# Redesigning a three-helix minibinder against a Burkholderia surface presentation of antigens protein

The target is a surface presentation of antigens protein from Burkholderia, possibly a single domain of it, and the surface in play is almost entirely helical. Every structure and every outcome described here is computed from modelled complexes of the two proteins; none of it has been measured.

Target sequence: MRAQMASEQRVLTDIEREMNDHVKAIARLREEQTSSLTPSGLLHRGVLMRMRGKQAVGRFQIACHRLEIAELEARRSQSELSLSTAQRAVATLERRQRKHQMWMHRVRKHRLLQQERRTETDTMERIGYEFNR

The starting design is a 94-residue minibinder with three helices.

Starting binder sequence: MSERRRDPVFDDALESLREAVPDLAADAEPGFAERFEEAMREAEEHVDQMPNPSHREKLRAAVREARREGIRQIARLHGGEDLTDEEVERIIRA

This is the structural model for those sequences.
Amino acid sequence: MRAQMASEQRVLTDIEREMNDHVKAIARLREEQTSSLTPSGLLHRGVLMRMRGKQAVGRFQIACHRLEIAELEARRSQSELSLSTAQRAVATLERRQRKHQMWMHRVRKHRLLQQERRTETDTMERIGYEFNR
Amino acid sequence: MSERRRDPVFDDALESLREAVPDLAADAEPGFAERFEEAMREAEEHVDQMPNPSHREKLRAAVREARREGIRQIARLHGGEDLTDEEVERIIRA
């Protein structure tokens, strides 16, 4: 159970790292699209259509990264559900362990008190028996 | 019963690829055919790196369709021809 929780935490950490990588790739692609529209004077129509084509491929690549992020978001939700379930199971087991430990403590305390009473009774009976005779 | 036809993020990727075709085909500069094929190769390489096999398969099919449509549009714009499906496939296999 605790090993499962540690494994799920590693999965969540890996998912978030992968998502961040895609976010960075999107940012880089958007910067590339912006810098390809440099203010370098009048552009020939053919060059403008070439630039539009390159920007269109860039938009497709951005959309693919967004698709990967959406898939990772679904995996994160699934892993978070698995972790929540495991956490509830551990909490139940820990509650049972605390109840057992409290019960064991009461048993030990009761046995110690029984021993003290028996020792006191034995001593008083021995002293009284020896006196009266 | 999956109704996964309504995946707006996946549909957005398909739409972006489909919208790129006329922009790529309208390239009037010398070397346009090579630049179109380069763009399709780049798209295909990106798709091949995706870890979800269902996404890879569907997007690979979409790239193939984009390549076919781009070849048709290039032939119309630069040659005045309407290529048949068989002619397009021959060009793709070459």
């Amino acid at each position: 159970m605790r090993a499962q929780m540690a494994s799920e935490q590693r999965v969540l950490t890996d998912i978030e790292r992968e998502m961040n990588d895609h976010v960075k790739a999107i940012a880089r692609l958007r910067e590339e699209q912006t810098s390809s529209l440099t203010p370098s004077g009048l552009l020939h129509r053919g060059v403008l259509m070439r630039m539009r084509g390159k920007q269109a491929v860039g938009r497709f690549q951005i959309a693919c990264h967004r698709l990967e992020i959406a898939e990772l978001e679904a995996r994160r939700s699934q892993s978070e559900l698995s972790l929540s379930t495991a956490q509830r199971a551990v909490a139940t087991l820990e509650r049972r362990q605390r109840k057992h430990q409290m019960w064991m403590h009461r048993v030990r305390k009761h046995r110690l008190l029984q021993q003290e009473r028996r020792t006191e009774t034995d001593t008083m009976e021995r002293i009284g028996y020896e006196f009266n005779r | 019963m999956s109704e996964r036809r309504r995946d707006p993020v996946f549909d957005d990727a398909l739409e972006s690829l489909r919208e790129a075709v006329p922009d790529l085909a309208a390239d009037a500069e010398p070397g346009f055919a090579e630049r179109f094929e380069e763009a399709m190769r780049e798209a295909e390489e990106h798709v091949d790196q995706m870890p979800n096999p269902s996404h890879r398969e569907k997007l690979r099919a979409a790239v193939r369709e984009a390549r076919r449509e781009g070849i048709r549009q290039i032939a119309r714009l630069h040659g005045g021809e309407d290529l048949t499906d068989e002619e397009v496939e021959r060009i793709i296999r070459a």

Binder helix 1 does much of the work. Its Val9 and Phe10 rest on target Leu67, with Val9 also touching Arg66, and Asp12 forms a salt bridge with Arg66. Ala13, Ser16, Leu17 and Ala20 follow the target down through Ala63, Phe60 and Ala56. Near the end of the helix, Asp23 pairs with target Arg52 and Arg59, and the loop beyond it passes over Gly46 and Arg50. Binder helix 2 adds Ala43 and Val47 against Phe60, and His46 beside Gln61, Cys64 and His65. A second loop, residues 50 to 52, reaches target Glu68 and Glu71. The patch is thus greasy along its middle, rich in arginine at one end and acidic at the other.

## 1. E42R and L59Y

The first round changes two helical positions. Binder Glu42, on helix 2, sits at the margin of target Val57 and Gln61. Leu59, on helix 3, makes only slight contact with Phe60, Cys64 and Leu67.

If the binder takes on E42R and L59Y, its engagement with the target will likely be badly impaired. The starting design remains the best design so far. The model no longer settles on a trustworthy placement, so there are no new contacts to interpret. One possible reason is size, since both new side chains are bulkier than the ones they replace, but the pair was not separated.

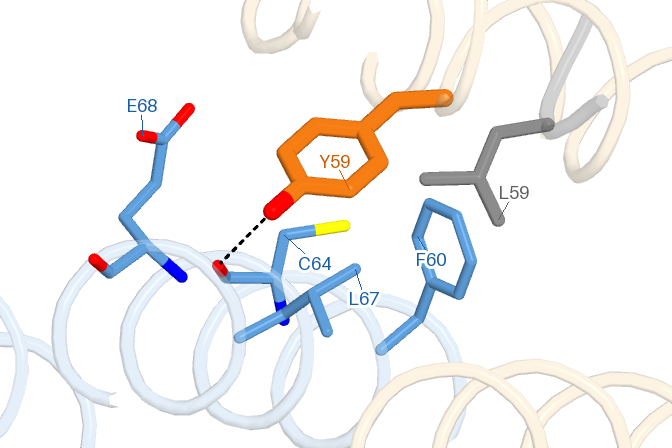
Close-up of L59Y, with the old side chain in gray, the new one in orange and target residues Phe60, Cys64, Leu67 and Glu68 in blue. These views use one predicted model apiece and draw its polar contacts as dashes; only those that persist from model to model count as bonds in the text.

## 2. E29T and H55M

Binder Glu29, in the first loop, lies against target Gly46. His55, on helix 3, lies against Leu67. This round makes the first a threonine and the second a methionine.

My guess is that E29T together with H55M weakens binding, so neither is carried forward. In the model, Thr29 has only marginal contact with target Arg50. Met55 keeps Leu67 and extends over Glu68 and Glu71. More contact does not mean better contact here: an oily side chain is probably a poor partner for two acids.

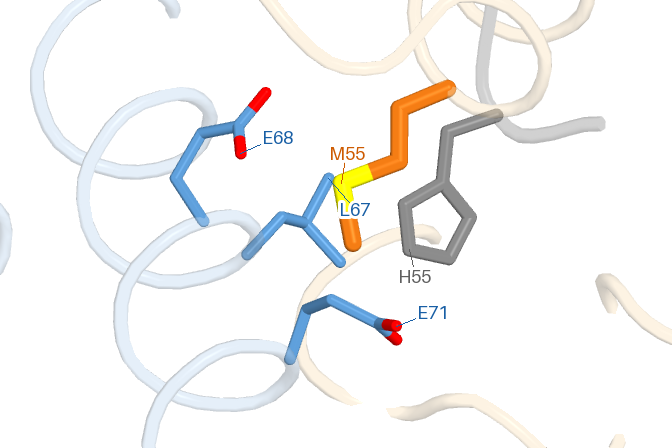
Close-up of H55M beside target residues Leu67, Glu68 and Glu71.

## 3. E29R and N52D

Position 29 changes again, this time to arginine, from the same Glu29 resting on Gly46. Alongside it, binder Asn52, which hydrogen-bonds to target Glu71 from the second loop, becomes aspartate.

All told, the E29R and N52D variant is predicted to bind the target more weakly, and the starting design still stands. Arg29 finds no steady partner, while Asp52 sits close to Glu71, acid against acid. Glu42 does gain contact with Val57. Charge is the likely problem, with a base added near target arginines and an acid added near a target glutamate.

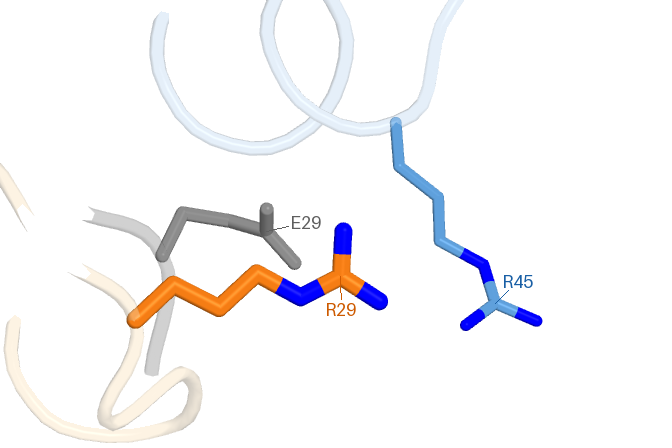
Close-up of E29R near target Arg45, with the old binder laid onto the new pose.

## 4. V9I and E29D

Binder Val9, on helix 1, packs against target Arg66 and Leu67, and here it gains one carbon as isoleucine. Glu29, still against Gly46, is shortened to aspartate with its charge intact.

The effect of V9I and E29D on predicted binding, judged against the best design so far, is an improvement. Both substitutions are carried forward. Ile9 keeps the same two neighbors, and Asp29 has no lasting contact of its own. Glu42 gains Val57, while Leu24 loses Gly53 and Met50 loses Glu68. Arg35 also moves out of its uncomfortable closeness to Arg50, which might relieve some repulsion, but the contacts do not clearly explain the gain or divide it between the two changes.

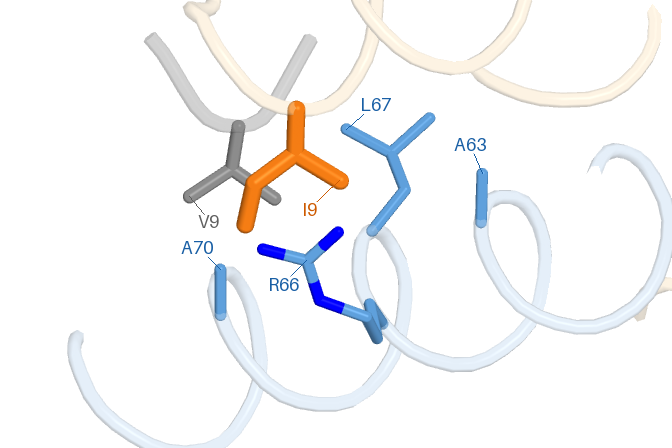
Close-up of V9I with target residues Ala63, Arg66, Leu67 and Ala70.

## 5. R6Q and H46Q

Binder Arg6, ahead of helix 1, has no steady contact with the target. His46, on helix 2, packs against Gln61, Cys64 and His65 and hydrogen-bonds to His65. Both become glutamine.

The sequence containing R6Q and H46Q is predicted to bind the target with unchanged tightness, and the round 4 design is kept. Gln6 picks up Leu67, Ala70 and a hydrogen bond to Glu71. Gln46 reproduces all of the histidine's contacts, presumably because it too is polar and able to hydrogen-bond. Elsewhere, His55 lets go of Glu68 and Glu42 lets go of Val57, which may offset what Gln6 adds.

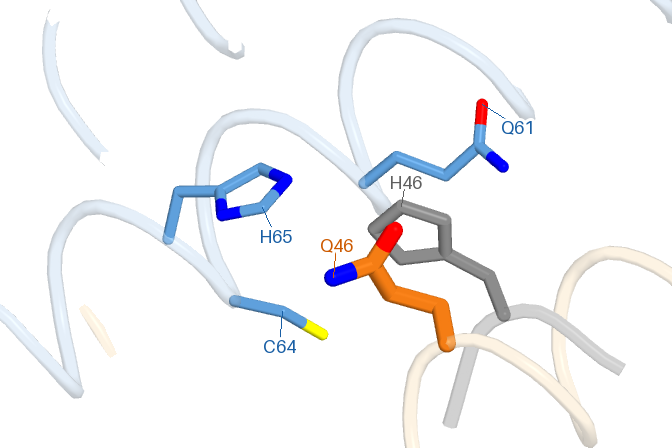
Close-up of H46Q with target residues Gln61, Cys64 and His65.

## 6. D23N and L24Y

Two neighbors near the end of helix 1 change together. In the best design so far, neither Asp23 nor Leu24 holds a steady contact with the target. Asp23 becomes asparagine and Leu24 becomes tyrosine.

The D23N and L24Y variant is a keeper, predicted to bind the target better, and both changes are carried forward. Asn23 now packs on target Arg52. Tyr24 lies on Gly53, and its side chain hydrogen-bonds to the backbone of Lys54. Asp27 and Asp29 also form salt bridges with Arg50, although Arg35 again sits near that arginine. Tyrosine probably helps by offering both an aromatic face and a polar group, but the two substitutions were never tested apart.

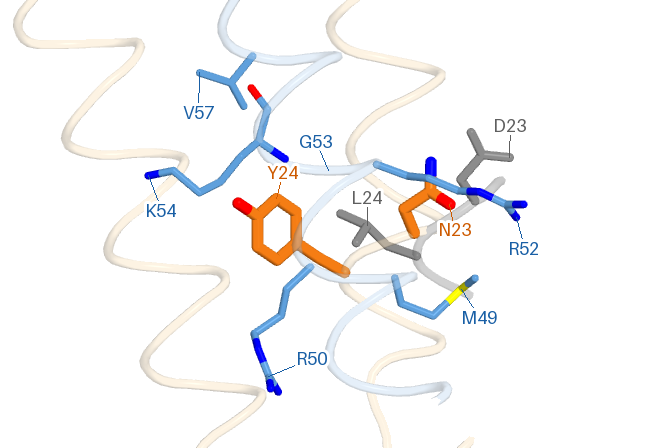
Close-up of L24Y and D23N with target residues Met49, Arg50, Arg52, Gly53, Lys54 and Val57.

## 7. A43I and H46Q

H46Q returns on the new background, joined by A43I. Binder Ala43 packs on target Phe60. His46 still packs on Gln61, Cys64 and His65, with its hydrogen bond to His65.

If the binder takes on A43I and H46Q, its engagement with the target will likely be impaired, and the round 6 design is retained. Ile43 covers Phe60 and Gln61. Gln46 hydrogen-bonds to Gln61 and His65 but no longer packs on Cys64. The hydrogen bonds from Tyr24 to Lys54 and from His55 to Glu68 disappear. Since H46Q was neutral in round 5, the extra bulk at position 43 is a reasonable suspect, though the background has changed and the pair is not resolved.

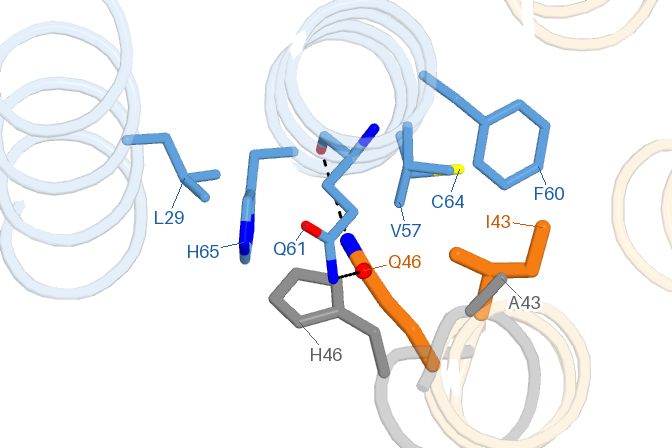
Close-up of H46Q and A43I with target residues Leu29, Val57, Phe60, Gln61, Cys64 and His65.

## 8. D27E and M50V

Binder Asp27, in the first loop, forms a salt bridge with target Arg50. Met50, in the second loop, packs on Cys64, His65 and Glu68. The substitutions lengthen the acid and trim the methionine to valine.

My guess is that D27E with M50V weakens binding severely, and neither is kept. The modelled placement is too uncertain for contacts to be read. Charge is preserved at position 27, so size is the likelier issue at one site or both.

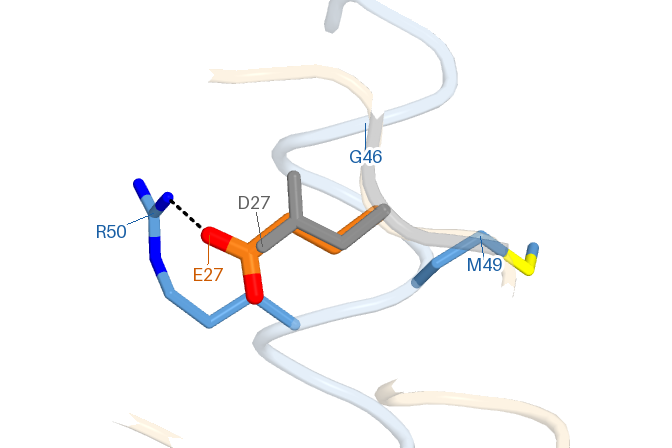
Close-up of D27E with target residues Gly46, Met49 and Arg50.

## 9. S16A and G80D

Binder Ser16, in the middle of helix 1, packs on target Arg59 and Phe60. Gly80 sits in a distant loop and touches nothing on the target. They become alanine and aspartate.

All told, the S16A and G80D variant is predicted to bind the target more weakly, leaving the round 6 design in place. Ala16 keeps both neighbors, and Asp80 remains out of contact. The losses lie elsewhere: Tyr24 to Lys54, Ala26 to Met49, and the salt bridge from Asp27 to Arg50. Those may account for the drop, but the contacts do not show how either substitution would cause them.

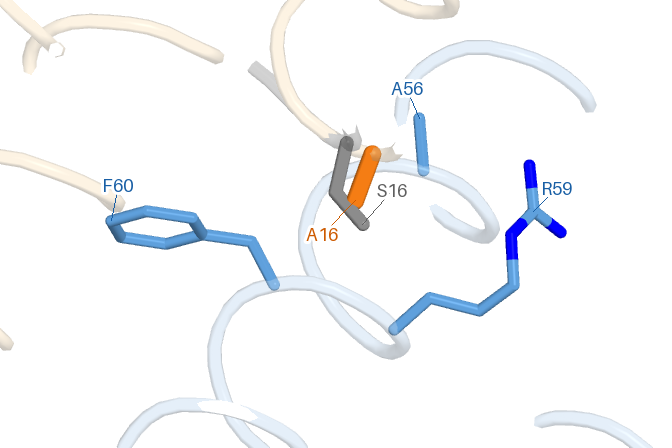
Close-up of S16A with target residues Ala56, Arg59 and Phe60.

## 10. H46T and L59F

His46 is changed once more, now to threonine, from the same contacts with Gln61, Cys64 and His65. Leu59, which in this design packs firmly on Phe60, Cys64 and Leu67, becomes phenylalanine.

The effect of H46T and L59F on predicted binding, judged against the best design so far, is a large reduction, and both are dropped. Thr46 hydrogen-bonds to Gln61 but loses Cys64 and the hydrogen bond to His65, as expected of a smaller side chain. Phe59 retains all three of its neighbors. Tyr24 also loses its hydrogen bond to Lys54. The scale of the drop exceeds what these contacts readily explain.

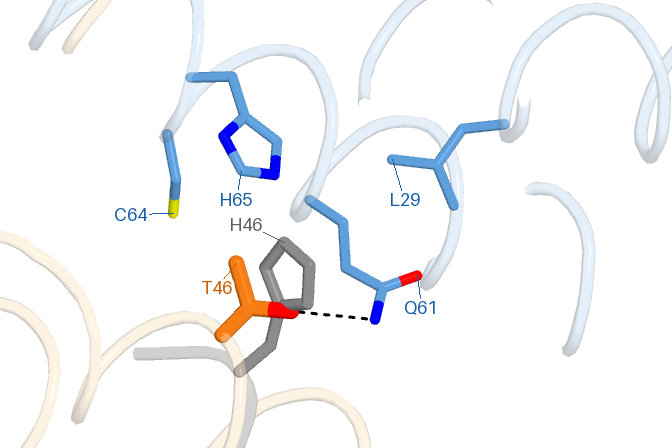
Close-up of H46T with target residues Leu29, Gln61, Cys64 and His65.

## 11. A26G and V63L

Binder Ala26, at the end of helix 1, hydrogen-bonds to target Arg45 through its backbone and packs on Met49. Val63, on helix 3, packs on Phe60. One loses its methyl group and the other gains bulk.

The sequence containing A26G and V63L is predicted to bind the target much more loosely, so the round 6 design continues. Gly26 hardly meets Arg45, and Leu63 no longer holds Phe60. The salt bridges from Asp27 and Asp29 to Arg50 vanish as well. Glycine has no side chain to set against Met49, which may contribute, but V63L could matter as much.

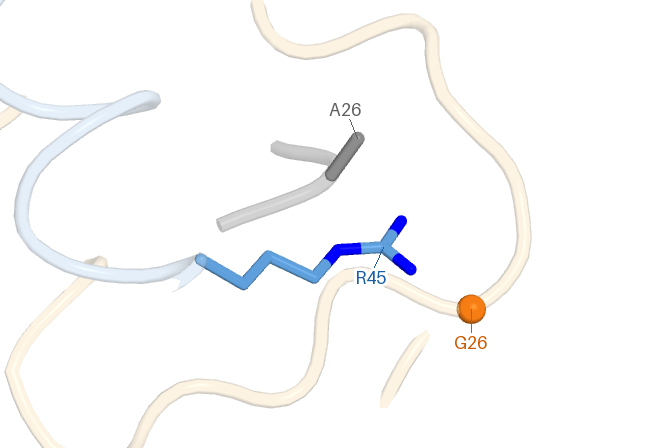
Close-up of A26G near target Arg45, with the old binder laid onto the new pose.

## 12. F10R and D29W

Binder Phe10, on helix 1, packs on target Leu67. Asp29, in the first loop, forms a salt bridge with Arg50. This round puts arginine at the first and tryptophan at the second.

The F10R and D29W variant is a drop, predicted to bind the target far worse. Arg10 only grazes Leu67, and Trp29 finds no stable contact. Asp27 loses its bond to Arg50 too. The likely reason is mismatched polarity: a charge replaces an aromatic ring against leucine, and a ring replaces an acid near arginine.

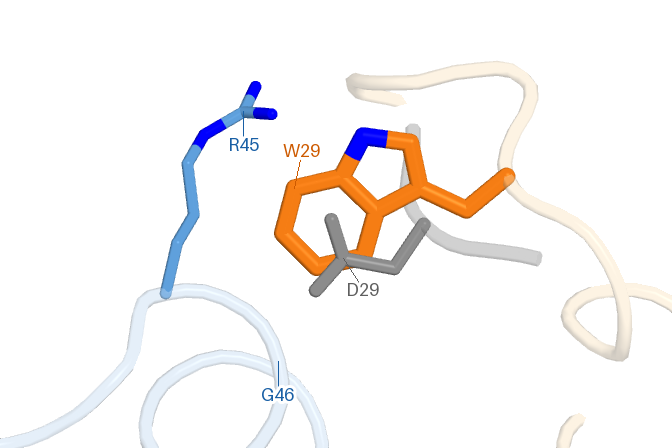
Close-up of D29W near target residues Arg45 and Gly46, with the old binder laid onto the new pose.

## 13. P51R and N52Y

Both substitutions fall in the second loop. Binder Pro51 packs on target Glu68, and Asn52 has only light contact with Glu68 and Glu71.

If the binder takes on P51R and N52Y, its engagement with the target will likely be impaired, and neither change is adopted. Yet the loop gains a great deal. Arg51 forms a salt bridge with Glu18, Tyr52 hydrogen-bonds to Glu18 and spreads over Glu71, Leu72 and Arg75, and both backbones hydrogen-bond to Glu68. Meanwhile Tyr24 loses Lys54, and His46 exchanges its bond to His65 for one to the backbone of Gln61. The local contacts do not explain the result; the cost may lie in those losses.

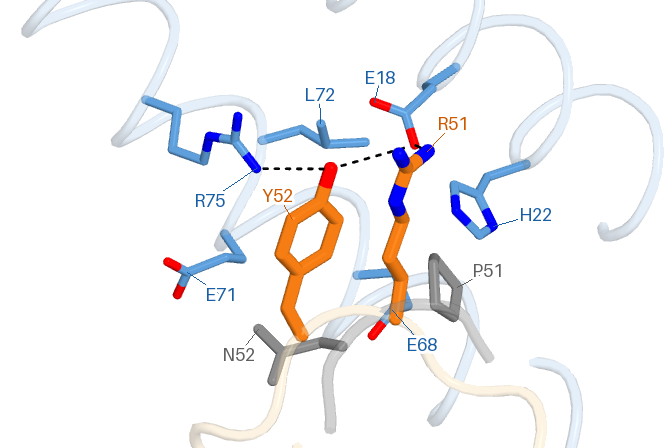
Close-up of N52Y and P51R with target residues Glu18, His22, Glu68, Glu71, Leu72 and Arg75.

## 14. N23L and D29I

Binder Asn23 packs on target Arg52, and Asp29 holds its salt bridge with Arg50. Both now become aliphatic.

My guess is that N23L with D29I weakens binding, and the round 6 design stays. Leu23 touches Arg52 and Gly53, and Ile29 settles on Gly46, so contact itself is not lacking. What goes missing is the salt bridge from position 29, along with the contacts from Tyr24 to Lys54 and Ala26 to Met49. Greasy side chains probably serve poorly among these arginines.

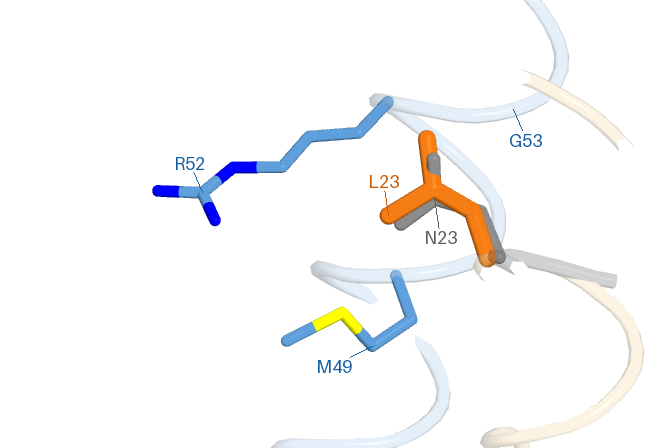
Close-up of N23L with target residues Met49, Arg52 and Gly53.

## 15. I9V and A13K

I9V restores the original valine where Ile9 packs on target Arg66 and Leu67. A13K puts a long, charged side chain where Ala13 packs on Phe60.

All told, the I9V and A13K variant is predicted to bind the target much more weakly, and Ile9 and Ala13 remain. No reliable placement emerges, so the new contacts are unknown. The starting design carried Val9 and still had a readable pose, which makes the lysine facing Phe60 the likelier culprit, though this is not isolated.

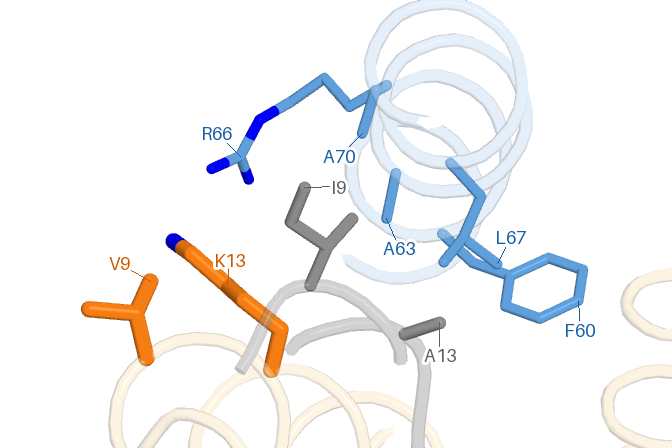
Close-up of I9V and A13K with target residues Phe60, Ala63, Arg66, Leu67 and Ala70, the variant laid onto the earlier design's pose.

## 16. E19R and D27K

Binder Glu19, on helix 1, packs on target Ala56 and forms a salt bridge with Arg59. Asp27 does the same for Arg50 from the loop. Both acids are replaced by bases.

The effect of E19R and D27K on predicted binding, judged against the best design so far, is a large reduction, and neither is kept. The model again gives no dependable pose. Repulsion is the natural inference, since each substitution sets a positive charge where an arginine had an acidic partner.

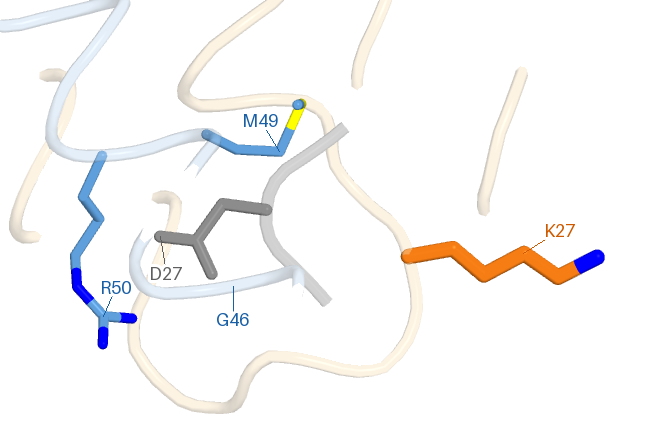
Close-up of D27K with target residues Gly46, Met49 and Arg50, the variant laid onto the earlier design's pose.

## The final design

The overall best is the round 6 design, which carries V9I, D23N, L24Y and E29D. It is predicted to bind far more strongly than the starting design, and its modelled interface is confident.

Final binder sequence: MSERRRDPIFDDALESLREAVPNYAADADPGFAERFEEAMREAEEHVDQMPNPSHREKLRAAVREARREGIRQIARLHGGEDLTDEEVERIIRA

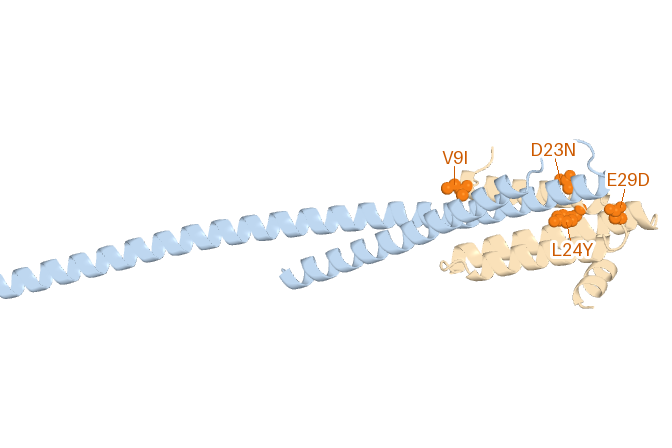
The whole final complex, with the target in pale blue, the binder in pale orange and the side chains that differ from the start as orange spheres.

## What this target wants from a binder

The predictions favor a binder that matches three zones. Along the middle, target Phe60 and Leu67 want compact, greasy cover: Ile9, Phe10, Ala13, Leu17, Ala43, Val47, Leu59 and Val63 supply it. Isoleucine at 9 appears in the improved design, while added bulk at 43 or 59, or a charge at 10 or 13, appears only in weaker variants. Each was tested with a partner, so the individual blame stays uncertain.

At the basic end, target Arg50, Arg52 and Arg59 favor acids and polar groups. Glu19, Asp27 and Asp29 suit this role, and position 29 fared worse in every pairing that gave it threonine, arginine, tryptophan or isoleucine. Asn23 and Tyr24 arrived together in an improvement, with tyrosine reaching the backbone of Lys54. Basic side chains are best avoided here.

Beside Gln61 and His65, position 46 wants a side chain that can hydrogen-bond and still fill space. Histidine serves well, glutamine was neutral once and part of a weaker pair once, and threonine appeared in a much weaker one. At the acidic end, near Glu68 and Glu71, an extra acid or an oily methionine looks unhelpful. Even there, the richly connected Arg51 and Tyr52 came with weaker predicted binding, a reminder that new contacts count only if the rest of the interface holds.